# Minibinder substitutions against a Chryseobacterium exonuclease domain-containing protein

The target was an exonuclease domain-containing protein from Chryseobacterium.

Target sequence: MKTTDEILIVDLEATCWDNDRIPHGQKVDIIEIGICRLNIISRAISRKQSIYVIPERSEINRFCTNLTGITPQLIEEKGMYF

Starting minibinder, 66 residues: SLEKAIELAIELLDDGIDLSSEPVDLDDVESAREYGDATIYFDKDGKALYATDKNGNVLAIIIADN

A model of the two together, with the target as the first chain:
């Protein structure tokens, strides 16, 4: 049967602001997708990866960078469009 | 973070929770996007709900941490 011993773990990072005060005209947008597989029997982690996403509805400010570690330069160099 | 998501998944496994077949309310799904070999499903607020493999099998509970 197609029951697998592995699960996909996905974690998301998004644009964020001090005190959650979103600037007018901006919206929360995903900027990183962390993915790996967890073997539920052995507890082994495999195929760990990060996918960076160019935010189309907001900008990455310094607060966001300090919190997430994601800089505008990193997104410019490695980001992809959703 | 992904490390925290991993820790949560392990804690759930230690608690005897079946991550491989957890029920998902399909009425909450607003959109889906493909990422590599996986498809990730999101609710109307952009919260990730679950992921499937390329065959449509549910792979995991998605732990979204902002």

All structures and outcomes here were computed predictions, and none was measured in an assay.

## The binder's helix, loops and C-terminal strand

Round 1 made p.Asn57Tyr + p.Asn66Phe. Binder Asn57, in a loop, had no stable contact, and the terminal Asn66 only grazed target Leu12, Glu13 and Ala14. On a quick pass, the pair seemed neutral for predicted binding, and the starting sequence remained the working design. Tyr57 reached target Val28, while Phe66 found no lasting partner. The pose shifted and binder Leu59 left target Leu8, so gains and losses may have cancelled.

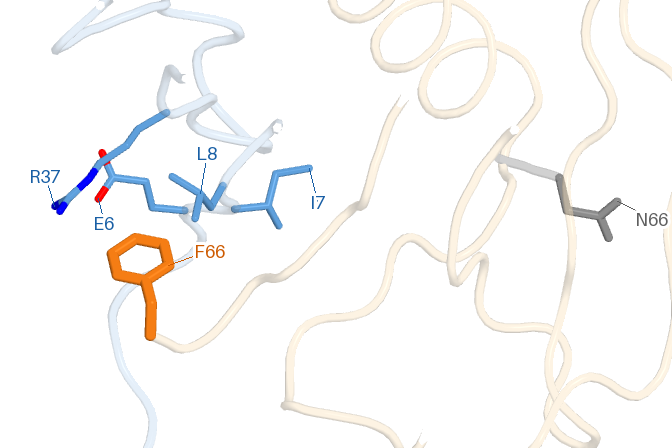
Here p.Asn66Phe, with the old binder laid onto the new pose, is shown with target Glu6, Ile7, Leu8 and Arg37 (old side chain gray, new orange, target blue). The close-ups each come from a single predicted structure, whose polar contacts are dashed; the discussion ignores those that don't recur across predictions.

Round 2 made p.Glu3Tyr + p.Ile10Val in the binder's helix, where Glu3 had brushed target Lys48 and Ile10 had brushed target Arg43. One would have expected this variant to bind more weakly than the working design, and it was dropped. It could not be placed reliably, and such faint original contacts did not explain the decline.

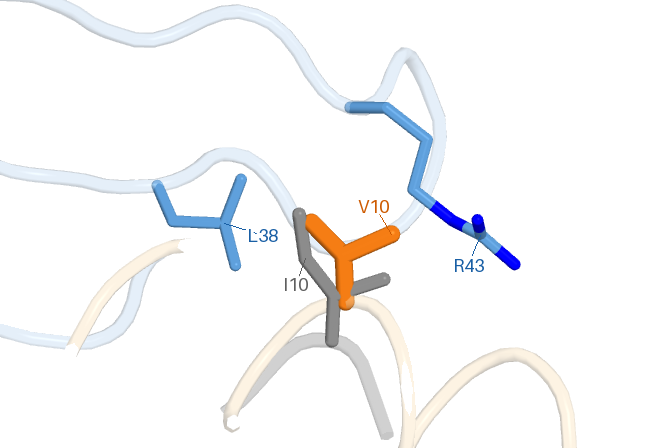
The substitution p.Ile10Val is shown with target Leu38 and Arg43.

Round 3 made p.Ala5Gln + p.Leu13Ala + p.Asn66Thr. Binder Leu13 had rested against target Ile40 and Arg43, Ala5 had skimmed target Ile9 and Asp11, and Asn66 was peripheral. Carrying these substitutions, the binder was impaired in predicted binding and was set aside. Its pose was uncertain. Trimming leucine to alanine plausibly removed useful nonpolar surface, though either companion could have contributed.

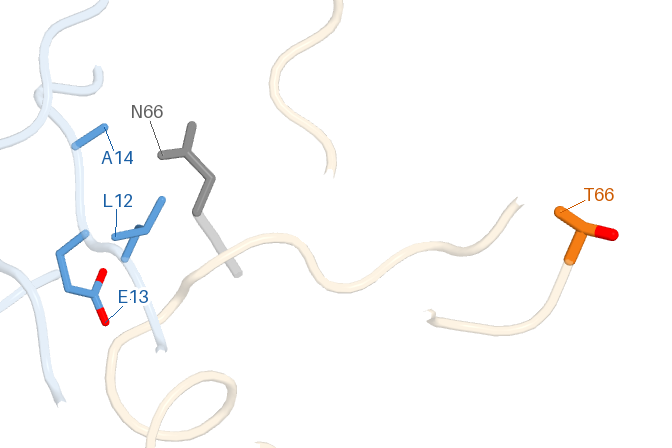
With the variant laid onto the earlier pose, p.Asn66Thr is shown beside target Leu12, Glu13 and Ala14.

Round 4 made p.Leu19Phe + p.Asn55Asp in the binder's loops. Leu19 had leaned on target Ile7, and Asn55 had no regular partner. The pair produced essentially unaltered predicted binding and was not kept. With no trustworthy pose, this only weakly suggested that an aromatic ring was tolerated beside target Ile7.

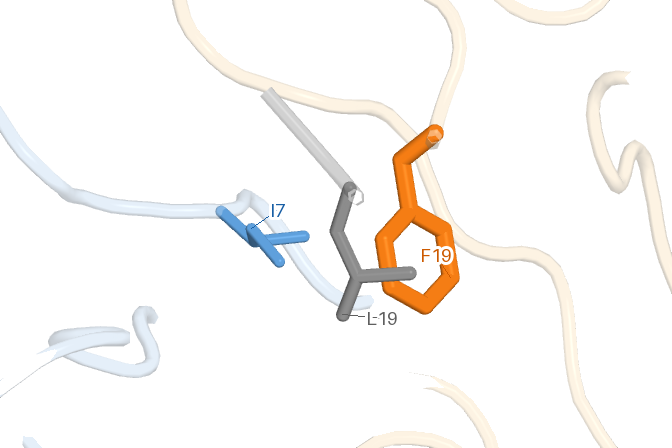
The substitution p.Leu19Phe is shown with target Ile7.

Round 5 made p.Leu2Arg + p.Glu3Gln. Binder Leu2 had nestled among target Ile9, Asp11, Gly34, Ile35, Cys36 and Lys48, its backbone hydrogen-bonded to Asp11, while Glu3 lay at the edge of target Lys48. This binder was predicted to bind more weakly than the working design and was discarded. No dependable pose emerged. Adding a positive charge in a largely nonpolar site, while removing an acid near the target lysine, probably suited this patch poorly.

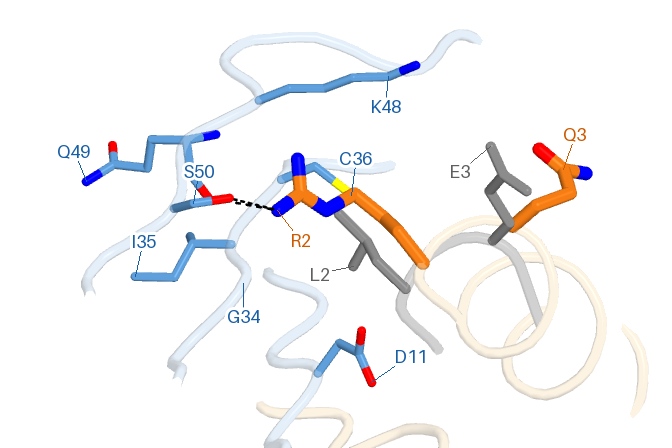
The pair p.Leu2Arg + p.Glu3Gln is shown with target residues including Asp11, Ile35, Cys36 and Lys48.

Round 6 made p.Ala60Val + p.Asn66Gln. Binder Ala60 had sat against target Ile7, and Asn66 at the fringe of target Leu12 to Ala14. Predicted affinity afterward was about unchanged, and the working design stood. The placement was too doubtful to show whether the larger valine added any packing.

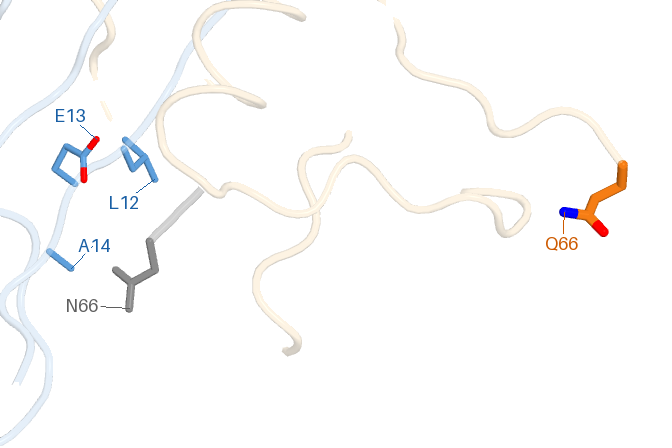
With the variant laid onto the earlier pose, p.Asn66Gln is shown beside target Leu12, Glu13 and Ala14.

Round 7 made p.Asp14Trp + p.Ile62Met. Binder Asp14 had formed a salt bridge with target Arg43, and Ile62 had lightly touched target Val10. The pair seemed to hurt predicted binding and was dropped. There was no reliable pose to inspect, but tryptophan cannot replace that charge pairing, which made its loss a reasonable suspect.

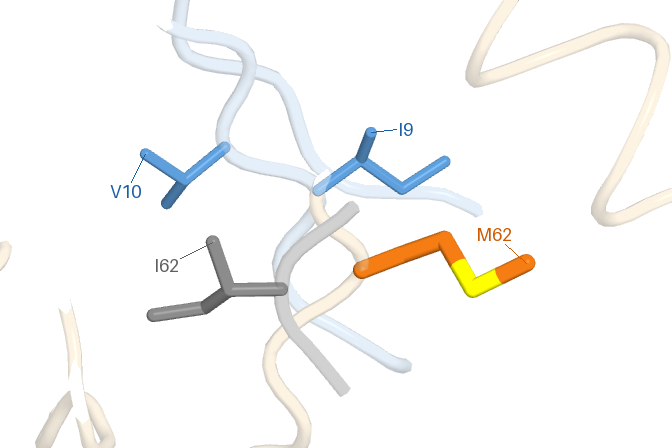
The substitution p.Ile62Met is shown with target Ile9 and Val10.

## The target's nonpolar strands and neighboring charges

Round 8 made p.Asp27Ser + p.Tyr35Trp. Binder Asp27 had no stable contact, whereas Tyr35, on the first strand, lay against target Ile33, Ile51 and Phe82. One would have expected this variant to bind far more tightly, and it became the working design. Trp35 kept target Ile33 and Phe82 and reached Val10 and Leu12 in place of Ile51, while Ser27 stayed off the interface. Binder Ala38 gained target Leu8, although binder Arg33 and Phe42 let go of target Phe82. A side chain without tyrosine's hydroxyl may have suited this greasy surface better, but the two substitutions were not separated.

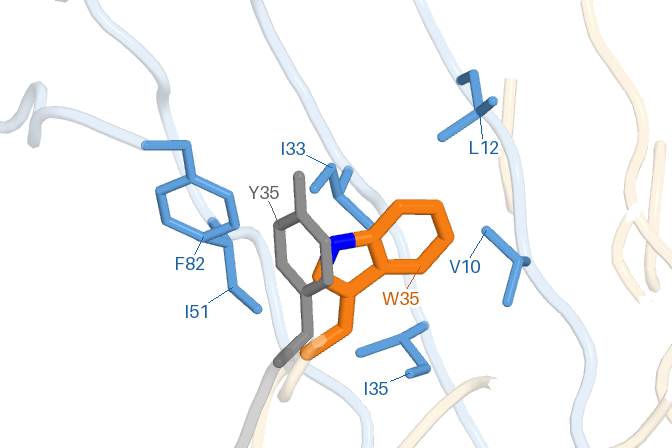
The substitution p.Tyr35Trp is shown with target Val10, Leu12, Ile33, Ile35, Ile51 and Phe82.

Round 9 made p.Gly46Arg + p.Ile62Phe. Binder Gly46 had no lasting contact. Ile62 by then packed against target Ile7 and shared backbone hydrogen bonds with target Leu8 and Val10. Carrying both, the binder was improved in predicted binding and became the working design. Arg46 formed salt bridges with target Asp29 and Glu56 and lay against Phe82, despite the like charge of target Arg57 nearby. Phe62 retained only the backbone bond to target Val10, and binder Arg33 regained target Phe82. The arginine's reach into the acidic patch was the likelier source of the gain.

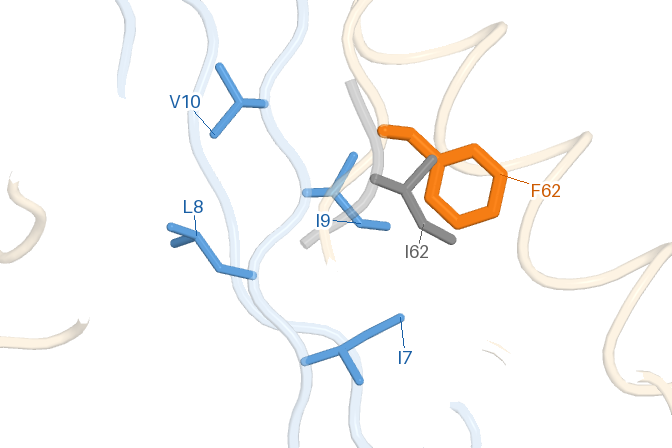
The substitution p.Ile62Phe is shown with target Ile7, Leu8, Ile9 and Val10.

Round 10 made p.Glu3Asp + p.Ile40Gln. Binder Glu3 now had a salt bridge to target Lys48, and binder Ile40 covered target Val10. The pair produced much weaker predicted binding and was rejected. No pose could be trusted. Glutamine probably put a polar amide against a nonpolar strand, and the shorter aspartate may have struggled to reach the lysine.

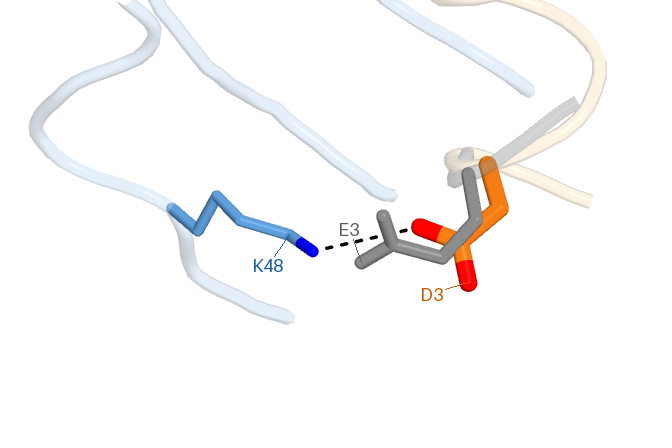
The substitution p.Glu3Asp is shown with target Lys48.

Round 11 made p.Arg33Ser + p.Arg46Asn. Binder Arg33 had packed on target Phe82 and hydrogen-bonded to its backbone, while Arg46 had touched the same ring and paired with target Asp29 and Glu56. This binder was predicted to bind more weakly than the working design and was not kept. Ser33 scarcely reached target Phe82, and Asn46 held no contact. Both replacements apparently lacked the necessary length, and asparagine also lacked the charge.

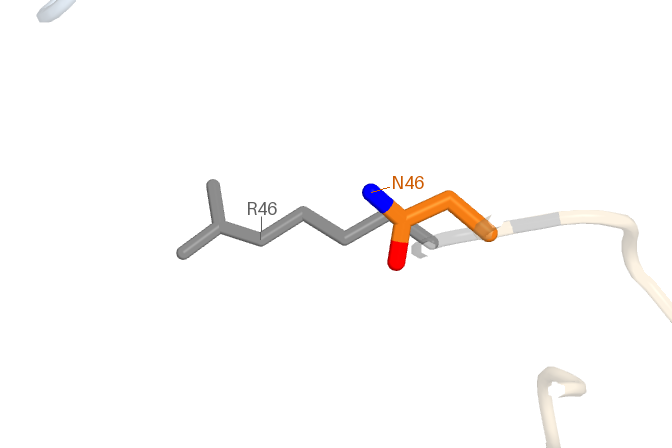
The substitution p.Arg46Asn is shown with the old binder laid onto the new pose and no target residue close enough to draw.

Round 12 made p.Trp35Met + p.Ala60Pro. Binder Trp35 was then touching target Ile33, Ile51 and Phe82, and Ala60 lay on target Ile7 with a backbone hydrogen bond to target Leu8. Predicted affinity improved, and the variant became the working design. Met35 settled against target Ile33, Ile35, Ser50 and Ile51, and Pro60 preserved the alanine's contacts. Binder Asp45 also gained a backbone hydrogen bond to target Arg57. Flexible methionine may have fitted the isoleucines better than either aromatic residue, or proline may have stiffened the entry to the binder's last strand.

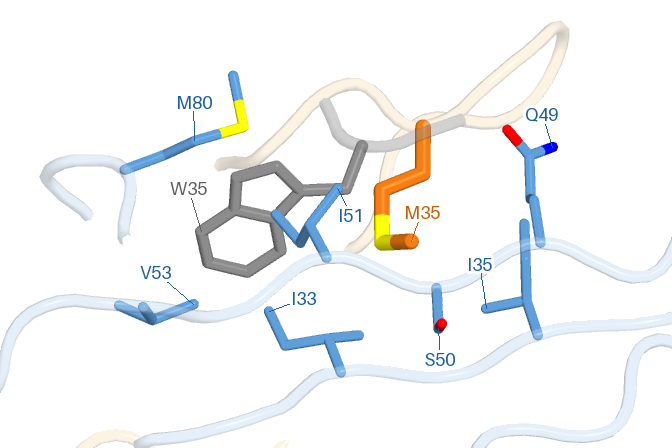
The substitution p.Trp35Met is shown with target residues including Ile33, Ile35, Ser50 and Ile51.

## The paired strand edge and the surrounding rim

Round 13 made p.Leu19Phe + p.Ile61Val. Binder Leu19 had touched target Ile7, and Ile61 had spanned target Leu8 and Val10. The pair seemed neutral for predicted binding, so the working design stayed. Phe19 kept target Ile7, while the shorter Val61 held only Leu8. New packing from the binder's helix onto target Ile9 and Leu38 may have offset losses along the strand.

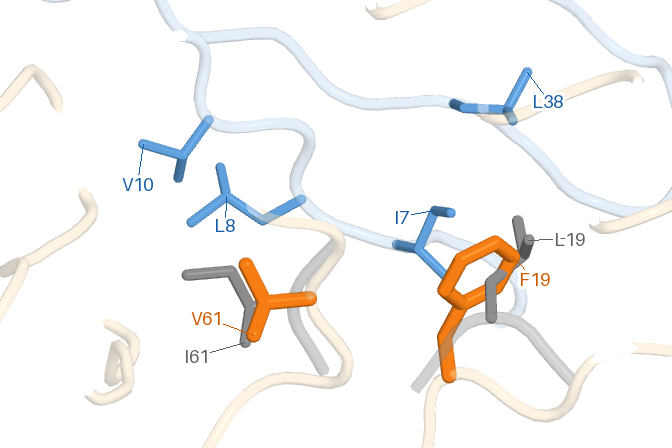
The pair p.Leu19Phe + p.Ile61Val is shown with target Ile7, Leu8, Val10 and Leu38.

Round 14 made p.Leu19Phe + p.Asp28Leu + p.Asp65Arg. Binder Leu19 still rested on target Ile7, and neither aspartate had a steady partner. One would have expected this variant to bind more tightly, and it became the working design. Phe19 stayed on target Ile7, Leu28 remained off the interface, and Arg65 just grazed target Leu12. Elsewhere, binder Ala9 and Ile10 gained target Ile9 and Leu38, as in round 13. These contacts did not clearly explain the improvement. Since Phe19 had appeared in neutral variants, replacing the acids may have mattered, perhaps by easing repulsion from target Asp11 and Glu13.

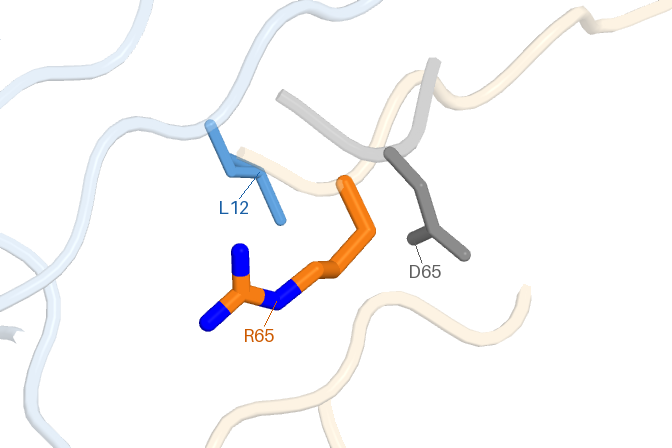
The substitution p.Asp65Arg is shown with target Leu12.

Round 15 made p.Ala51Val + p.Ala64Arg. Binder Ala51 had only brushed target Leu8, and Ala64 had shared backbone hydrogen bonds with target Val10 and Leu12. Carrying the pair, the binder was impaired in predicted binding and was dropped. Yet Val51 packed against target Leu8, and Arg64 kept the backbone bonds while adding a salt bridge to target Asp11. Binder Ala38 lost target Leu8 and Ile61 lost target Val10, so the extra bulk may have displaced neighbors that already fitted.

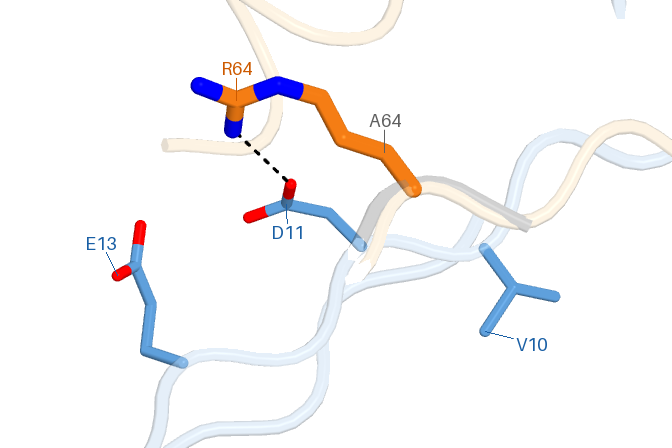
The substitution p.Ala64Arg is shown with target Val10, Asp11 and Glu13.

Round 16 made p.Phe19Tyr + p.Arg33Gln + p.Arg46Tyr. Binder Phe19 had rested on target Ile7, and Arg33 now hardly touched target Phe82. Arg46 had lain along target Asp29, Ile30, Arg57 and Phe82, with salt bridges to Asp29 and Glu56. The substitutions produced much weaker predicted binding and were rejected. Tyr19 kept target Ile7, Gln33 met target Ile51, and Tyr46 packed against target Ile30 and Phe82 without the salt bridges. Binder Ile40 also left target Val10. Together with round 11, this suggested that position 46 needed charge as well as reach, although binder Arg33 had changed both times.

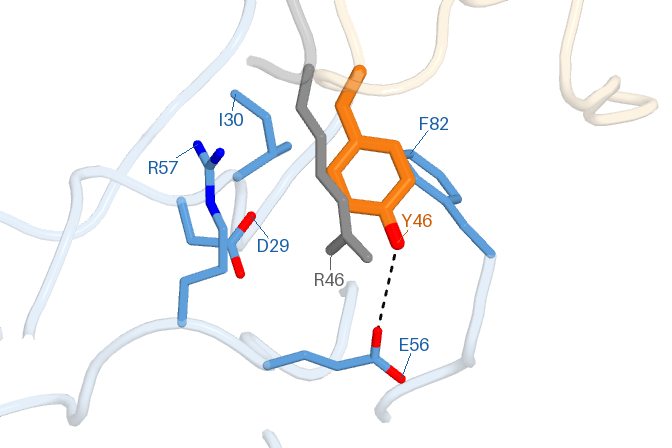
The substitution p.Arg46Tyr is shown with target Asp29, Ile30, Glu56, Arg57 and Phe82.

Round 17 made p.Leu2His + p.Ala5Tyr + p.Leu13Glu. Binder Leu2 had sat among target Asp11, Ile35, Cys36 and Lys48, Ala5 against target Asp11, and Leu13 against target Ile40 and Arg43. This binder was predicted to bind more weakly than the working design and was discarded. His2 only skimmed target Asp11, Tyr5 had no stable contact, and Glu13 kept target Ile40 but formed no salt bridge with Arg43. Binder Glu3 also lost target Lys48. The helix seemed to loosen without its leucines, consistent with rounds 3 and 5.

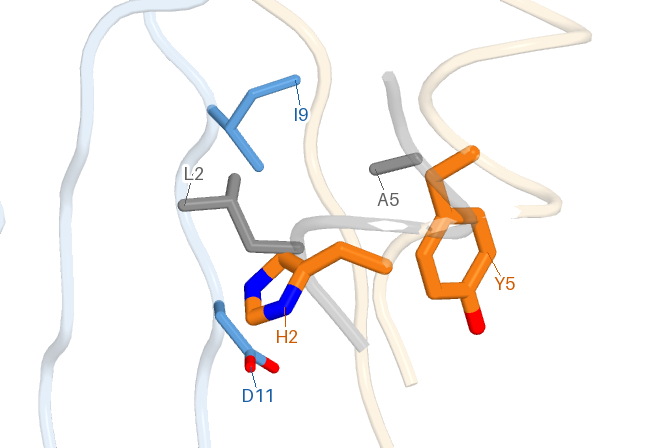
With the old binder laid onto the new pose, p.Leu2His + p.Ala5Tyr is shown beside target Ile9 and Asp11.

## The complex and the target's preferences

The best design came from round 14. It had a confidently modelled interface and was predicted to bind far better than the start, from which it differed by p.Leu19Phe + p.Asp27Ser + p.Asp28Leu + p.Tyr35Met + p.Gly46Arg + p.Ala60Pro + p.Ile62Phe + p.Asp65Arg.

Final sequence: SLEKAIELAIELLDDGIDFSSEPVDLSLVESAREMGDATIYFDKDRKALYATDKNGNVLPIFIARN

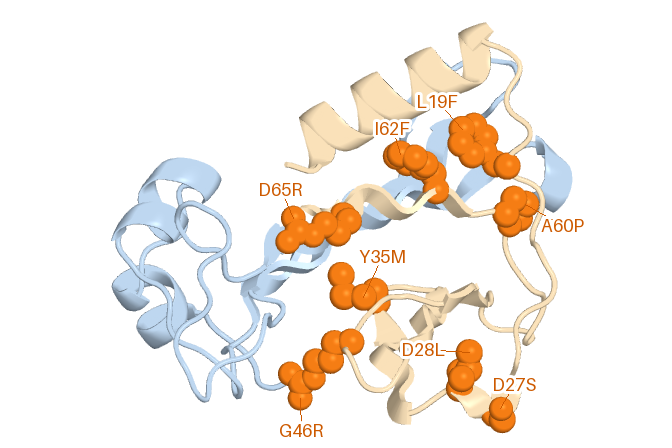
The whole final complex is shown with the target pale blue, the binder pale orange and the side chains that differ from the start as orange spheres.

Every round changed several residues, so preferences at single positions remained inferences. The predictions favored a binder strand, Pro60 to Ala64, hydrogen-bonded to the backbone of target Leu8, Val10 and Leu12. Around it they favored nonpolar cover: binder Ile40 and Ile61 on target Val10, flexible Met35 on target Ile33, Ile35 and Ile51, and leucines at binder positions 2 and 13 by target Cys36 and Ile40 respectively. Target Ile7 accepted leucine or phenylalanine at binder position 19.

At the rim, the predictions favored matched charges, with binder Arg46 reaching target Asp29 and Glu56, Glu3 facing target Lys48, Asp14 facing target Arg43, and Asp37 facing target Arg37 and Arg47. They disfavored variants that put polar or short residues at the nonpolar anchors, removed the charges at binder positions 3, 14 or 46, or enlarged binder Ala51 and Ala64 together, even when that added a salt bridge.